The target is the BolA-like ATP binding protein from Fokinia, possibly one domain of it: MKKRMTEALLQRFPDAVLSIQEIACDEMHYHISIQTAEFVGKTLLEQHKMVYCTIGEYVGNEVHAVKIKTASPSY
The starting binder is a nanobody: QVQLQESGGGLVQAGGSLRLSCAASGSVSFILYSGWYRQAPGKQRELLASINIFLIIYYADSVKDRFTISRDNAKNTVYLQINSLKPEDTAVYYCNSDIAGGEYTMEDYWGQGTQVTVSS

No laboratory measurements inform these notes: every structure and every effect on binding is a computer prediction. Residues are numbered sequentially along each chain.

## Round 1

Given p.Phe54Ser + p.Tyr58His + p.Asp98Val + p.Ala100Met, the model would expect binding that is diminished. The running best stays the starting design. There, Phe54 in CDR2 covers the target's Leu45, His48, Lys49 and Tyr52, while Tyr58 contacts His29, His64 and Ala65. In CDR3, Asp98 forms a salt bridge with Lys67, and Ala100 only grazes Leu44. The variant's placement is too uncertain to read new contacts. A likely cost is that small, polar Ser54 cannot cover what Phe54 did, and Val98 has no charge to offer Lys67.

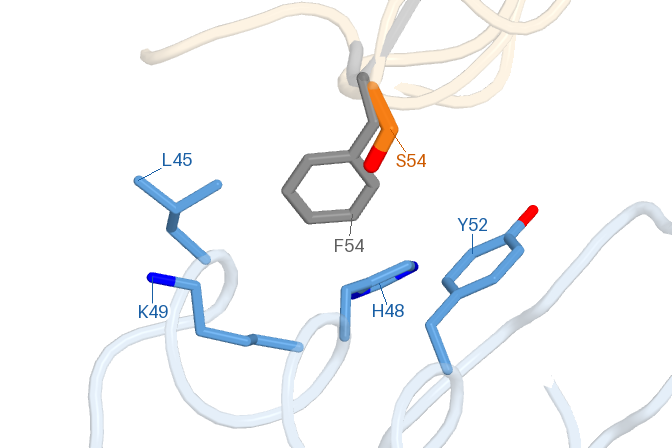
Close-up of p.Phe54Ser laid onto the earlier design's pose, old side chain gray, new one orange, and target residues Leu45, His48, Lys49 and Tyr52 blue. Throughout, dashed lines are the polar contacts of just the one model drawn; the description keeps to bonds found in a majority of the models.

## Round 2

If we introduce p.Phe30Tyr + p.Tyr33Asp + p.Asp98Glu + p.Tyr104Leu, what we will see, by prediction, is looser binding. The running best is unchanged. In it, two CDR1 residues make contact: Phe30 with the target's Leu44 and Tyr33 with Lys67. In CDR3, Asp98 pairs with Lys67 and Tyr104 rests on Lys42 and Thr43. The model cannot place the variant reliably. Glu98 keeps its negative charge, so charge alone does not explain the drop; losing the aromatic ring at position 33 may contribute.

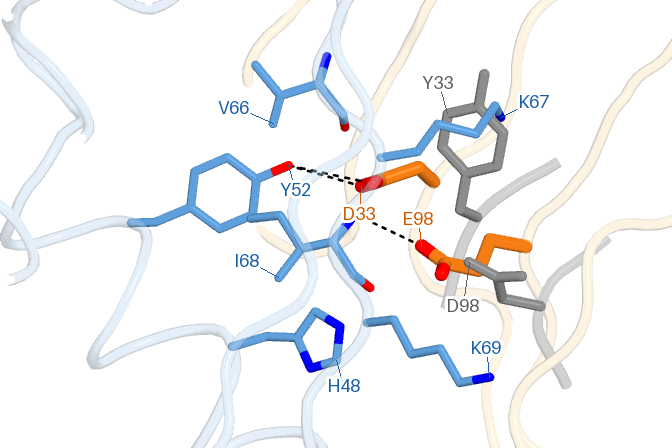
Close-up of p.Asp98Glu and p.Tyr33Asp, with target residues His48, Tyr52, Val66, Lys67, Ile68 and Lys69.

## Round 3

Model output for p.Phe30His + p.Tyr58Gln + p.Ala100Arg + p.Glu103Asp: impaired binding to the target. None of the four is kept. Before the change, Phe30 touches the target's Leu44, Tyr58 hydrogen-bonds to His29, and Glu103 in CDR3 sits against Thr43 while its backbone bonds to that of Leu44. Once more the variant has no dependable pose. One plausible problem is Arg100, which brings bulk and charge close to greasy Leu44, where Ala100 was small and neutral.

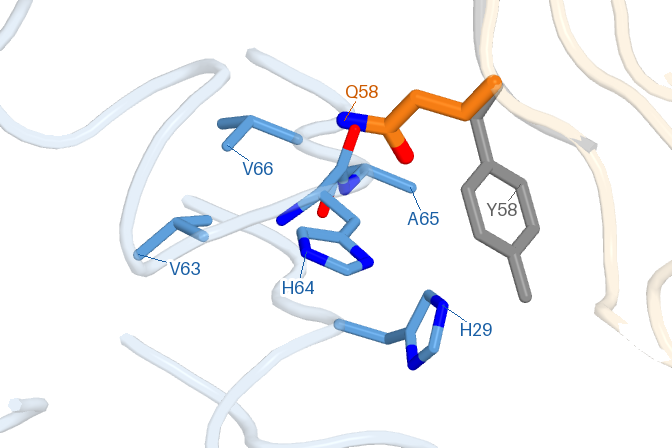
Close-up of p.Tyr58Gln laid onto the earlier design's pose, with target residues His29, Val63, His64, Ala65 and Val66.

## Round 4

For the p.Tyr33Trp + p.Ser50Asn + p.Phe54Leu variant, the predicted binding affinity holds steady, so the running best remains in place. Trp33 still lies against the target's Lys67, and Asn50 in CDR2 makes only marginal contact with His64 and Ala65. Leu54 keeps Lys49 and Tyr52 but gives up Leu45 and His48. Elsewhere, Phe30 reaches Leu45 and Asn52 meets Tyr52, while Tyr58 loses His29 and Ile56 loses Tyr52. These gains and losses may roughly cancel.

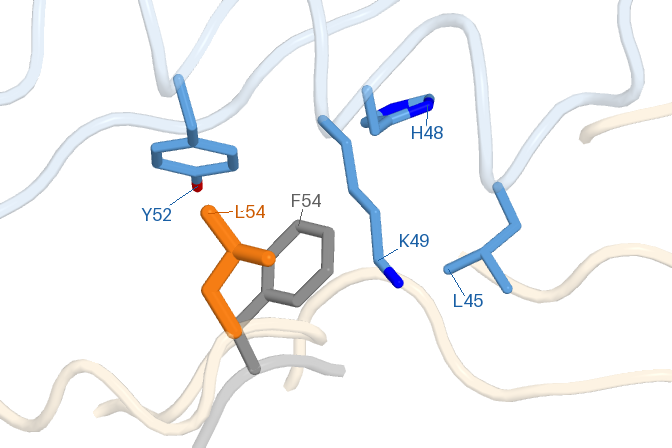
Close-up of p.Phe54Leu, with target residues Leu45, His48, Lys49 and Tyr52.

## Round 5

If the binder undergoes p.Ile53Val + p.Asp108Tyr, its complex with the target is predicted to form as readily as before. The running best is not replaced. Val53, one carbon smaller than the Ile it replaces in CDR2, still rests on the target's Leu45. In CDR3, Asp108 had a salt bridge with Lys67; Tyr108 has no such charge but lies against the same lysine. That aromatic contact may make up for the lost charge pair.

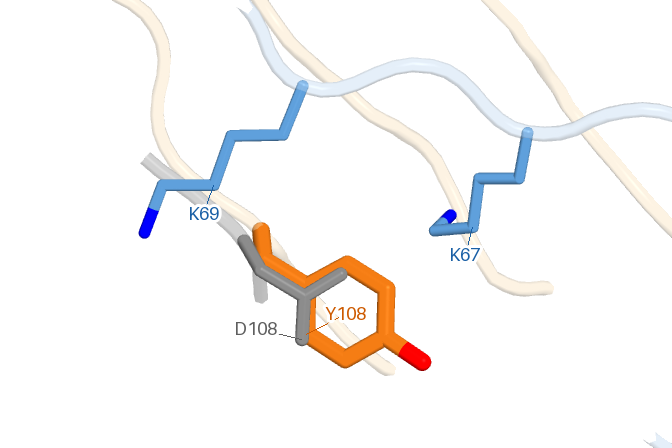
Close-up of p.Asp108Tyr, with target residues Lys67 and Lys69.

## Round 6

If p.Tyr33Trp + p.Gly102Thr + p.Glu103Pro is introduced into the binder, binding to the target is predicted to improve. All three changes carry forward into a new running best. Yet the contacts at these positions look the same: Trp33 on the target's Lys67, Thr102 just brushing Leu44, and Pro103 against Thr43 with its backbone still bonded to Leu44's. The only listed gain is elsewhere, where Leu32 in CDR1 now meets Leu44. The contacts explain little of this result, and the three changes cannot be separated.

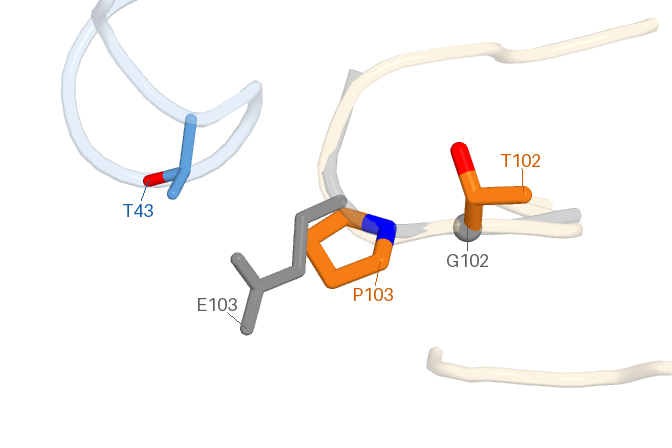
Close-up of p.Glu103Pro and p.Gly102Thr, with target residue Thr43.

## Round 7

Given p.Ser29Phe + p.Ser50Asn + p.Ile56Met + p.Tyr58Ser, the model would expect binding that is improved. All four changes join the running best. Asn50's side chain now hydrogen-bonds to the backbone of the target's His64 and rests on Ala65. Met56 extends from Tyr52 to Gly56 and Val59. Ser58 gives up Tyr58's contacts with His29 and Ala65 but bonds to His64's backbone. Phe29 has no steady contact. The polar side chains at 50 and 58 probably suit this exposed backbone, though the gain belongs to the set.

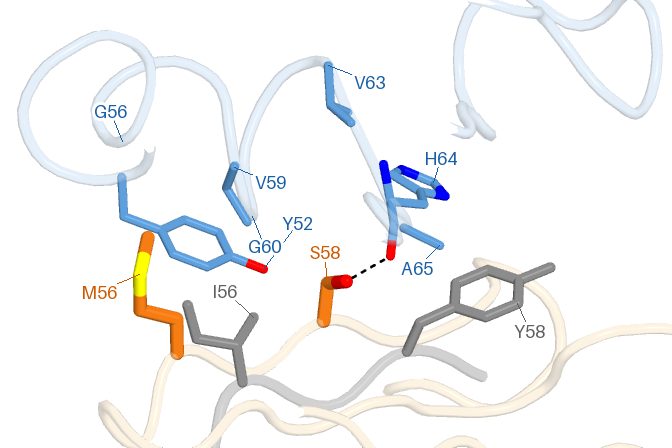
Close-up of p.Tyr58Ser and p.Ile56Met, with target residues Tyr52, Gly56, Val59, Gly60, Val63, His64 and Ala65.

## Round 8

If we introduce p.Asn96Arg + p.Asp108Thr, what we will see, by prediction, is much looser binding. The running best stands. Its Asn96 and Asp108, both in CDR3, meet the same target residue, Lys67, one by a hydrogen bond and the other by a salt bridge. The variant's pose is unreliable. The likely trouble is charge: Arg96 sets a positive group near a positive lysine, while Thr108 removes a negative one.

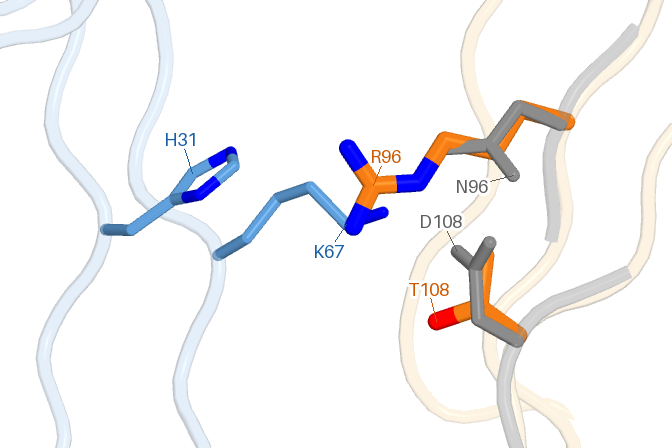
Close-up of p.Asn96Arg and p.Asp108Thr laid onto the earlier design's pose, with target residues His31 and Lys67.

## Round 9

Model output for p.Phe30Val + p.Phe54Asp + p.Asn96Asp + p.Met106Tyr: severely impaired binding to the target. The running best does not move. In it, Phe30 rests on the target's Leu45, Phe54 spans Leu45, His48, Lys49 and Tyr52, Asn96 bonds to Lys67, and Met106 in CDR3 touches Lys69. No trustworthy contacts can be read for the variant. Asp54 is a reasonable suspect, since it puts a small charged group where a large greasy one had covered Leu45.

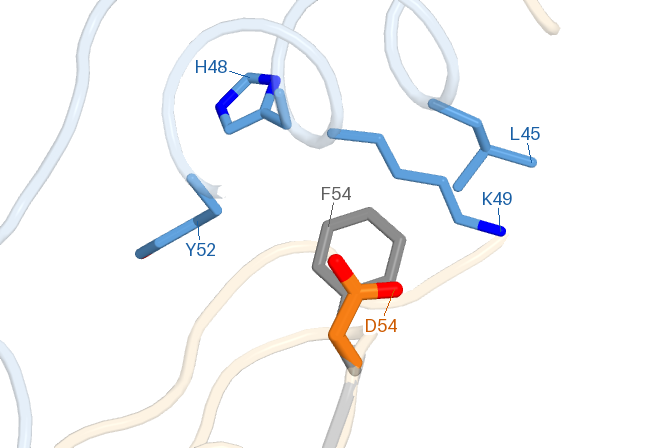
Close-up of p.Phe54Asp, with target residues Leu45, His48, Lys49 and Tyr52.

## Round 10

For the p.Asn50Arg + p.Tyr59Leu variant, the predicted binding affinity declines sharply. Neither change is kept. Asn50 had bonded to the backbone of the target's His64 and rested on Ala65, while Tyr59, also in CDR2, only skimmed His64. The new pose is not dependable. Arg50 is longer and charged, so it may not fit where the compact, neutral Asn did; the part played by Leu59 cannot be separated.

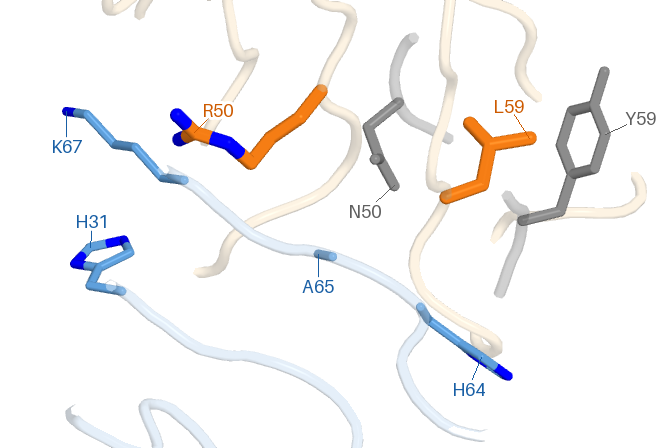
Close-up of p.Asn50Arg and p.Tyr59Leu, with target residues His31, His64, Ala65 and Lys67.

## Round 11

If the binder undergoes p.Phe30Ala + p.Phe54Leu, its complex with the target is predicted to form more readily. Both changes enter the running best. Ala30 barely meets the target's Leu45, and Leu54 trades Leu45 and His48 for Cys53 while keeping Lys49 and Tyr52. Neighbours take up the slack: Leu32 reaches Leu45, and Ile53 adds Lys49 and Tyr52. Asn52's hydrogen bond to Tyr52 is lost, as are two CDR3 contacts with lysines. Perhaps the smaller side chains leave room for these neighbours.

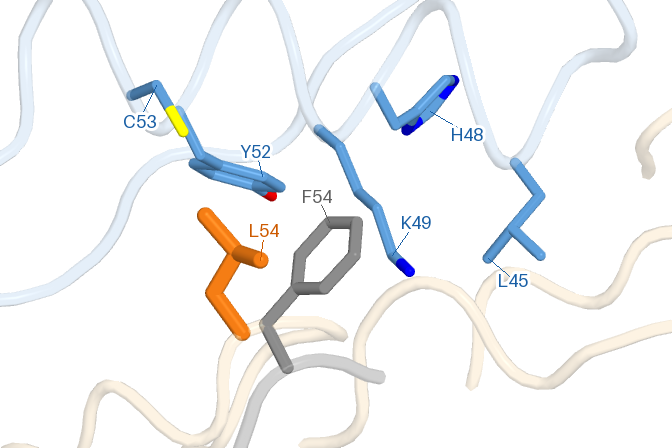
Close-up of p.Phe54Leu, with target residues Leu45, His48, Lys49, Tyr52 and Cys53.

## Round 12

If p.Asn50His + p.Ile53Phe + p.Met56Val + p.Ser58Leu is introduced into the binder, binding to the target is predicted to weaken greatly. The running best is retained. His50 keeps the bond to the backbone of the target's His64, and Phe53 even adds His48. Val56, however, loses Tyr52 and Gly56, leaving a faint touch on Val59, and Leu58 loses its bond to His64's backbone. A shorter side chain at 56 and a nonpolar one at 58 probably hurt, although contacts gained elsewhere make the size of the fall hard to explain.

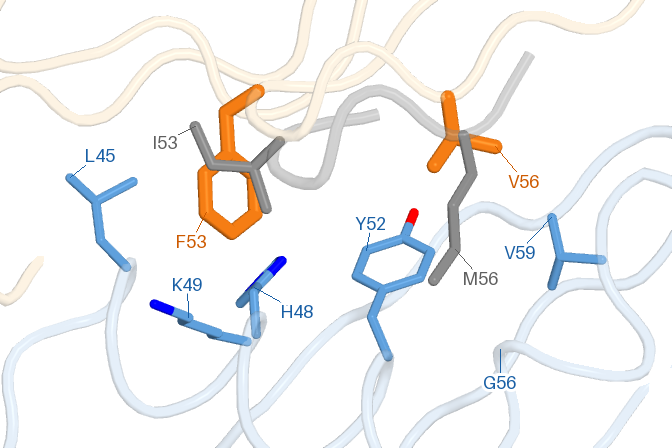
Close-up of p.Ile53Phe and p.Met56Val, with target residues Leu45, His48, Lys49, Tyr52, Gly56 and Val59.

## Round 13

Given p.Ile53Val + p.Tyr104Ser + p.Thr105Val + p.Asp108Glu, the model would expect binding that is improved. All four changes are carried forward. Val53 keeps the target's Leu45, Lys49 and Tyr52 and adds His48. Ser104 gives up Thr43, Val105 still only grazes Leu44, and Glu108 preserves the salt bridge with Lys67. In CDR1, Phe29 and Ala30 now both rest on Leu45. The added greasy contact around Leu45 may help, but no single change can claim the result.

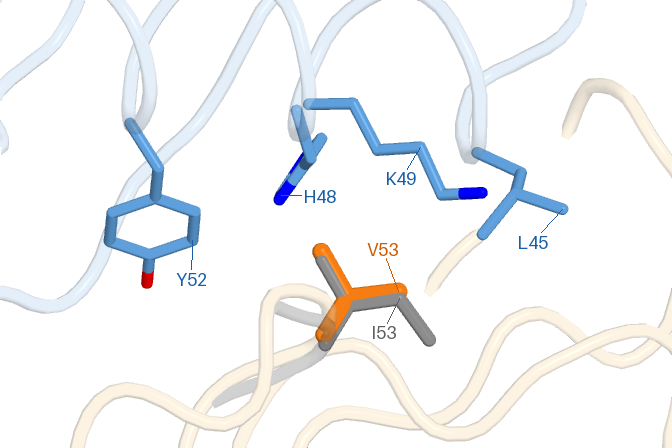
Close-up of p.Ile53Val, with target residues Leu45, His48, Lys49 and Tyr52.

## Round 14

If we introduce p.Phe29Tyr + p.Asn50Arg + p.Ser58Thr + p.Pro103Lys, what we will see, by prediction, is far looser binding. The running best holds. There, Phe29 lies on the target's Thr43 and Leu45, Asn50 bonds to His64's backbone, Ser58 bonds to the backbones of Gly60 and His64, and Pro103 sits on Thr43. The variant cannot be placed with confidence. Arg50 again swaps a compact neutral side chain for a long charged one, which may be part of the cost.

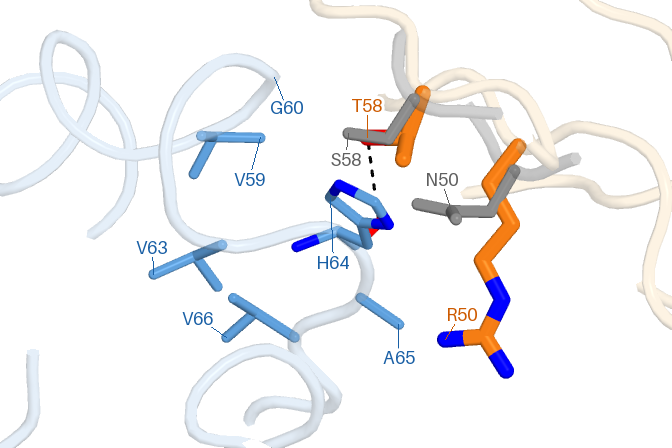
Close-up of p.Ser58Thr and p.Asn50Arg, with target residues Val59, Gly60, Val63, His64, Ala65 and Val66.

## Round 15

Model output for p.Leu32Ile + p.Tyr59Lys + p.Val105Gly: severely impaired binding to the target. The running best stays put. Ile32 keeps the target's Leu45 and His48 but loses Leu44. Lys59 and Gly105 make the same faint contacts as their predecessors. Nearby, Phe29 lets go of Thr43, Val53 of Tyr52, and Ser58 swaps His64's backbone for Val63's. These are modest shifts, and they do not fully account for so large a drop.

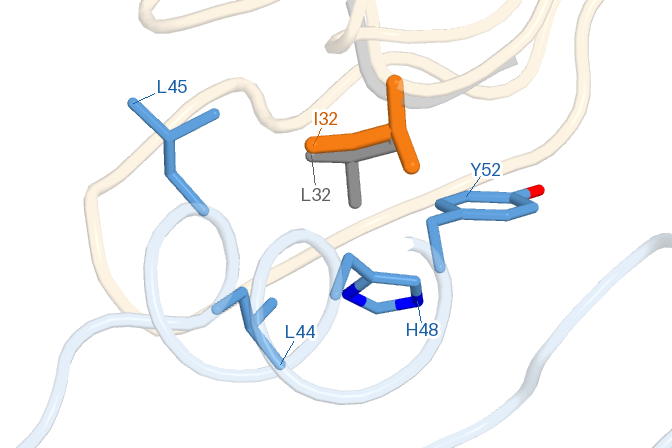
Close-up of p.Leu32Ile, with target residues Leu44, Leu45, His48 and Tyr52.

## Round 16

For the p.Asn50Ser + p.Ile57Thr + p.Ser58Tyr variant, the predicted binding affinity declines. The running best is kept. Ser50 loses both the hydrogen bond to the backbone of the target's His64 and the contact with Ala65. Thr57 brushes Gly60 just as Ile57 did. Tyr58 bonds to His64 itself but no longer to the backbones of Gly60 and His64, and Trp33 loses its bond to Val66's backbone. Ser50 is polar like Asn but shorter, probably too short to reach.

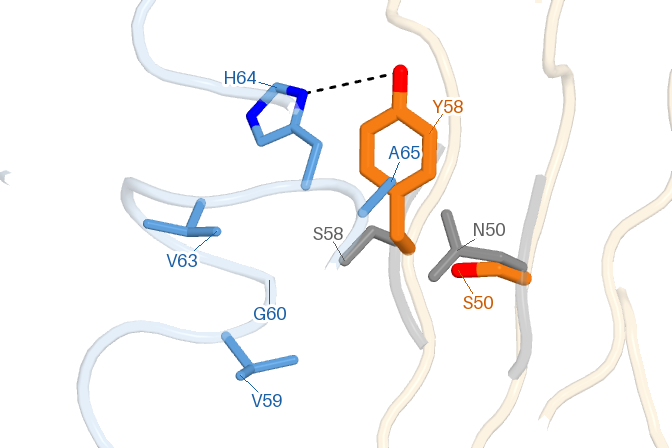
Close-up of p.Ser58Tyr and p.Asn50Ser, with target residues Val59, Gly60, Val63, His64 and Ala65.

## Round 17

If the binder undergoes p.Ala30Gln + p.Val53Thr + p.Ile57Pro + p.Tyr59Leu, its complex with the target is predicted to form far less readily. No change is adopted. Gln30 still rests on the target's Leu45, but Thr53 loses Lys49 and Tyr52. Pro57 drops its slight touch on Gly60, and Leu59 stays marginal. Phe29 loses Thr43 and Leu45, and Met56 loses Tyr52; Leu47 gains His64. Thr53 is close to Val in size but more polar, which may suit this greasy patch less well.

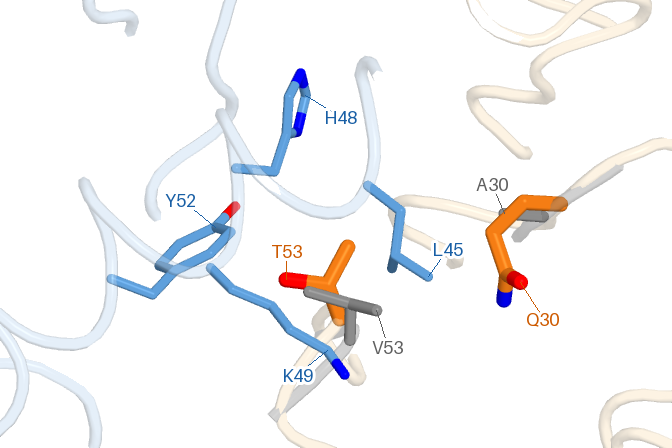
Close-up of p.Val53Thr and p.Ala30Gln, with target residues Leu45, His48, Lys49 and Tyr52.

## Round 18

If p.Leu32Glu + p.Trp33Phe + p.Leu54Phe + p.Ser58Arg is introduced into the binder, binding to the target is predicted to weaken greatly. The running best is untouched. In it, Leu32 covers the target's Leu44, Leu45 and His48, Trp33 bonds to Val66's backbone and lies on Lys67, and Leu54 meets Lys49, Tyr52 and Cys53. The variant's pose is unreliable. Glu32 likely hurts by placing a charge against two leucines, and Phe33 cannot make Trp33's side-chain hydrogen bond.

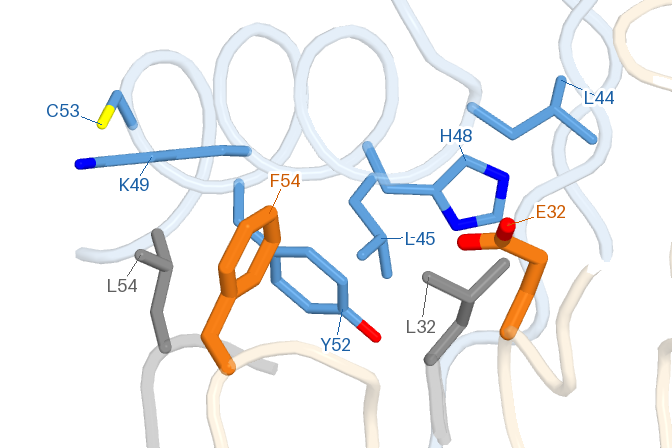
Close-up of p.Leu54Phe and p.Leu32Glu, with target residues Leu44, Leu45, His48, Lys49, Tyr52 and Cys53.

## Round 19

Given p.Asp98Gly + p.Ala100Gln, the model would expect binding that is greatly diminished. The running best remains as it was. Asp98 had formed a salt bridge with the target's Lys67, and Ala100 had only skimmed Leu44. No reliable contacts replace them. Gly98 has no side chain with which to answer the lysine's charge, a probable loss, while the effect of the larger, polar Gln100 cannot be told apart from it.

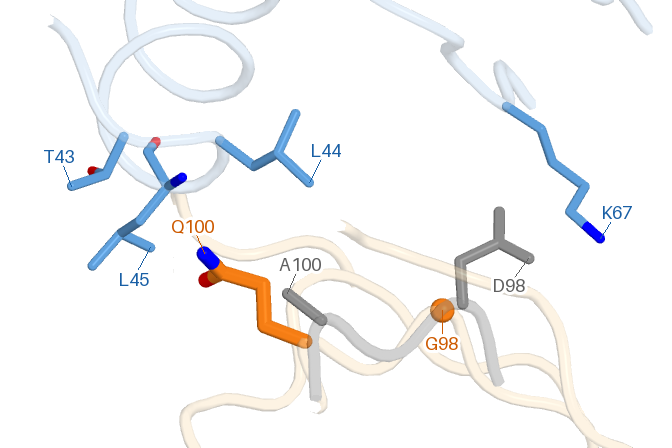
Close-up of p.Ala100Gln and p.Asp98Gly laid onto the earlier design's pose, with target residues Thr43, Leu44, Leu45 and Lys67.

## What this target wants from a binder

The best design overall is the one reached in round 13, predicted to bind far better than the start, with moderate confidence in its interface: QVQLQESGGGLVQAGGSLRLSCAASGSVFAILWSGWYRQAPGKQRELLANINVLLMISYADSVKDRFTISRDNAKNTVYLQINSLKPEDTAVYYCNSDIAGTPSVMEEYWGQGTQVTVSS

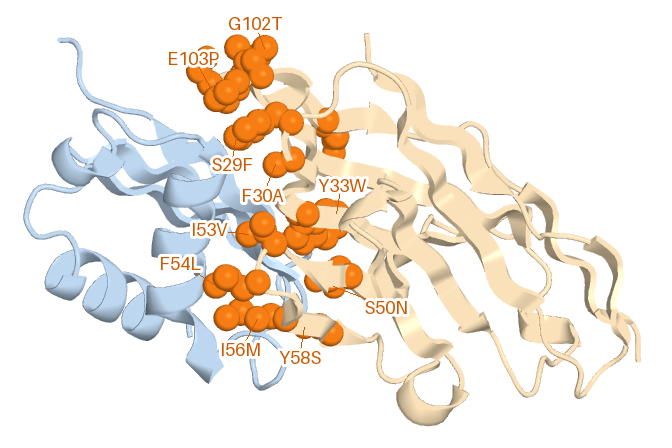
The whole final complex, target pale blue and binder pale orange, with side chains that differ from the start shown as orange spheres.

The predictions favor three matched regions. Most changes came in groups, so each lesson is a leaning, not a proof.

The target's helical patch, Leu44, Leu45, His48, Lys49 and Tyr52, favors greasy side chains of moderate size. Leu32, Val53 and Leu54 supply them, with Met56 reaching on to Gly56 and Val59. Phe54 also served in the starting design, so Leu is not the only option there. Polar or charged replacements at 32, 53 and 54 appear only in variants predicted to be worse.

The backbone around Gly60 and His64 favors short polar side chains. Asn50 and Ser58 provide them. Arg, His and Ser at 50, and every other residue tried at 58 after Ser was adopted, sit in losing groups.

Lys67 favors negative charge and an aromatic neighbour. Asp98 is best left alone, since Val, Glu and Gly all appear in weaker variants. Position 108 is more forgiving: Glu is carried in the best design, and Tyr was tolerated. Trp33 offers the aromatic surface, and Asn96 a neutral hydrogen bond; avoid a positive charge there.

Finally, keep Ala100 small. Met, Arg and Gln all accompany predicted losses, though none was tested alone.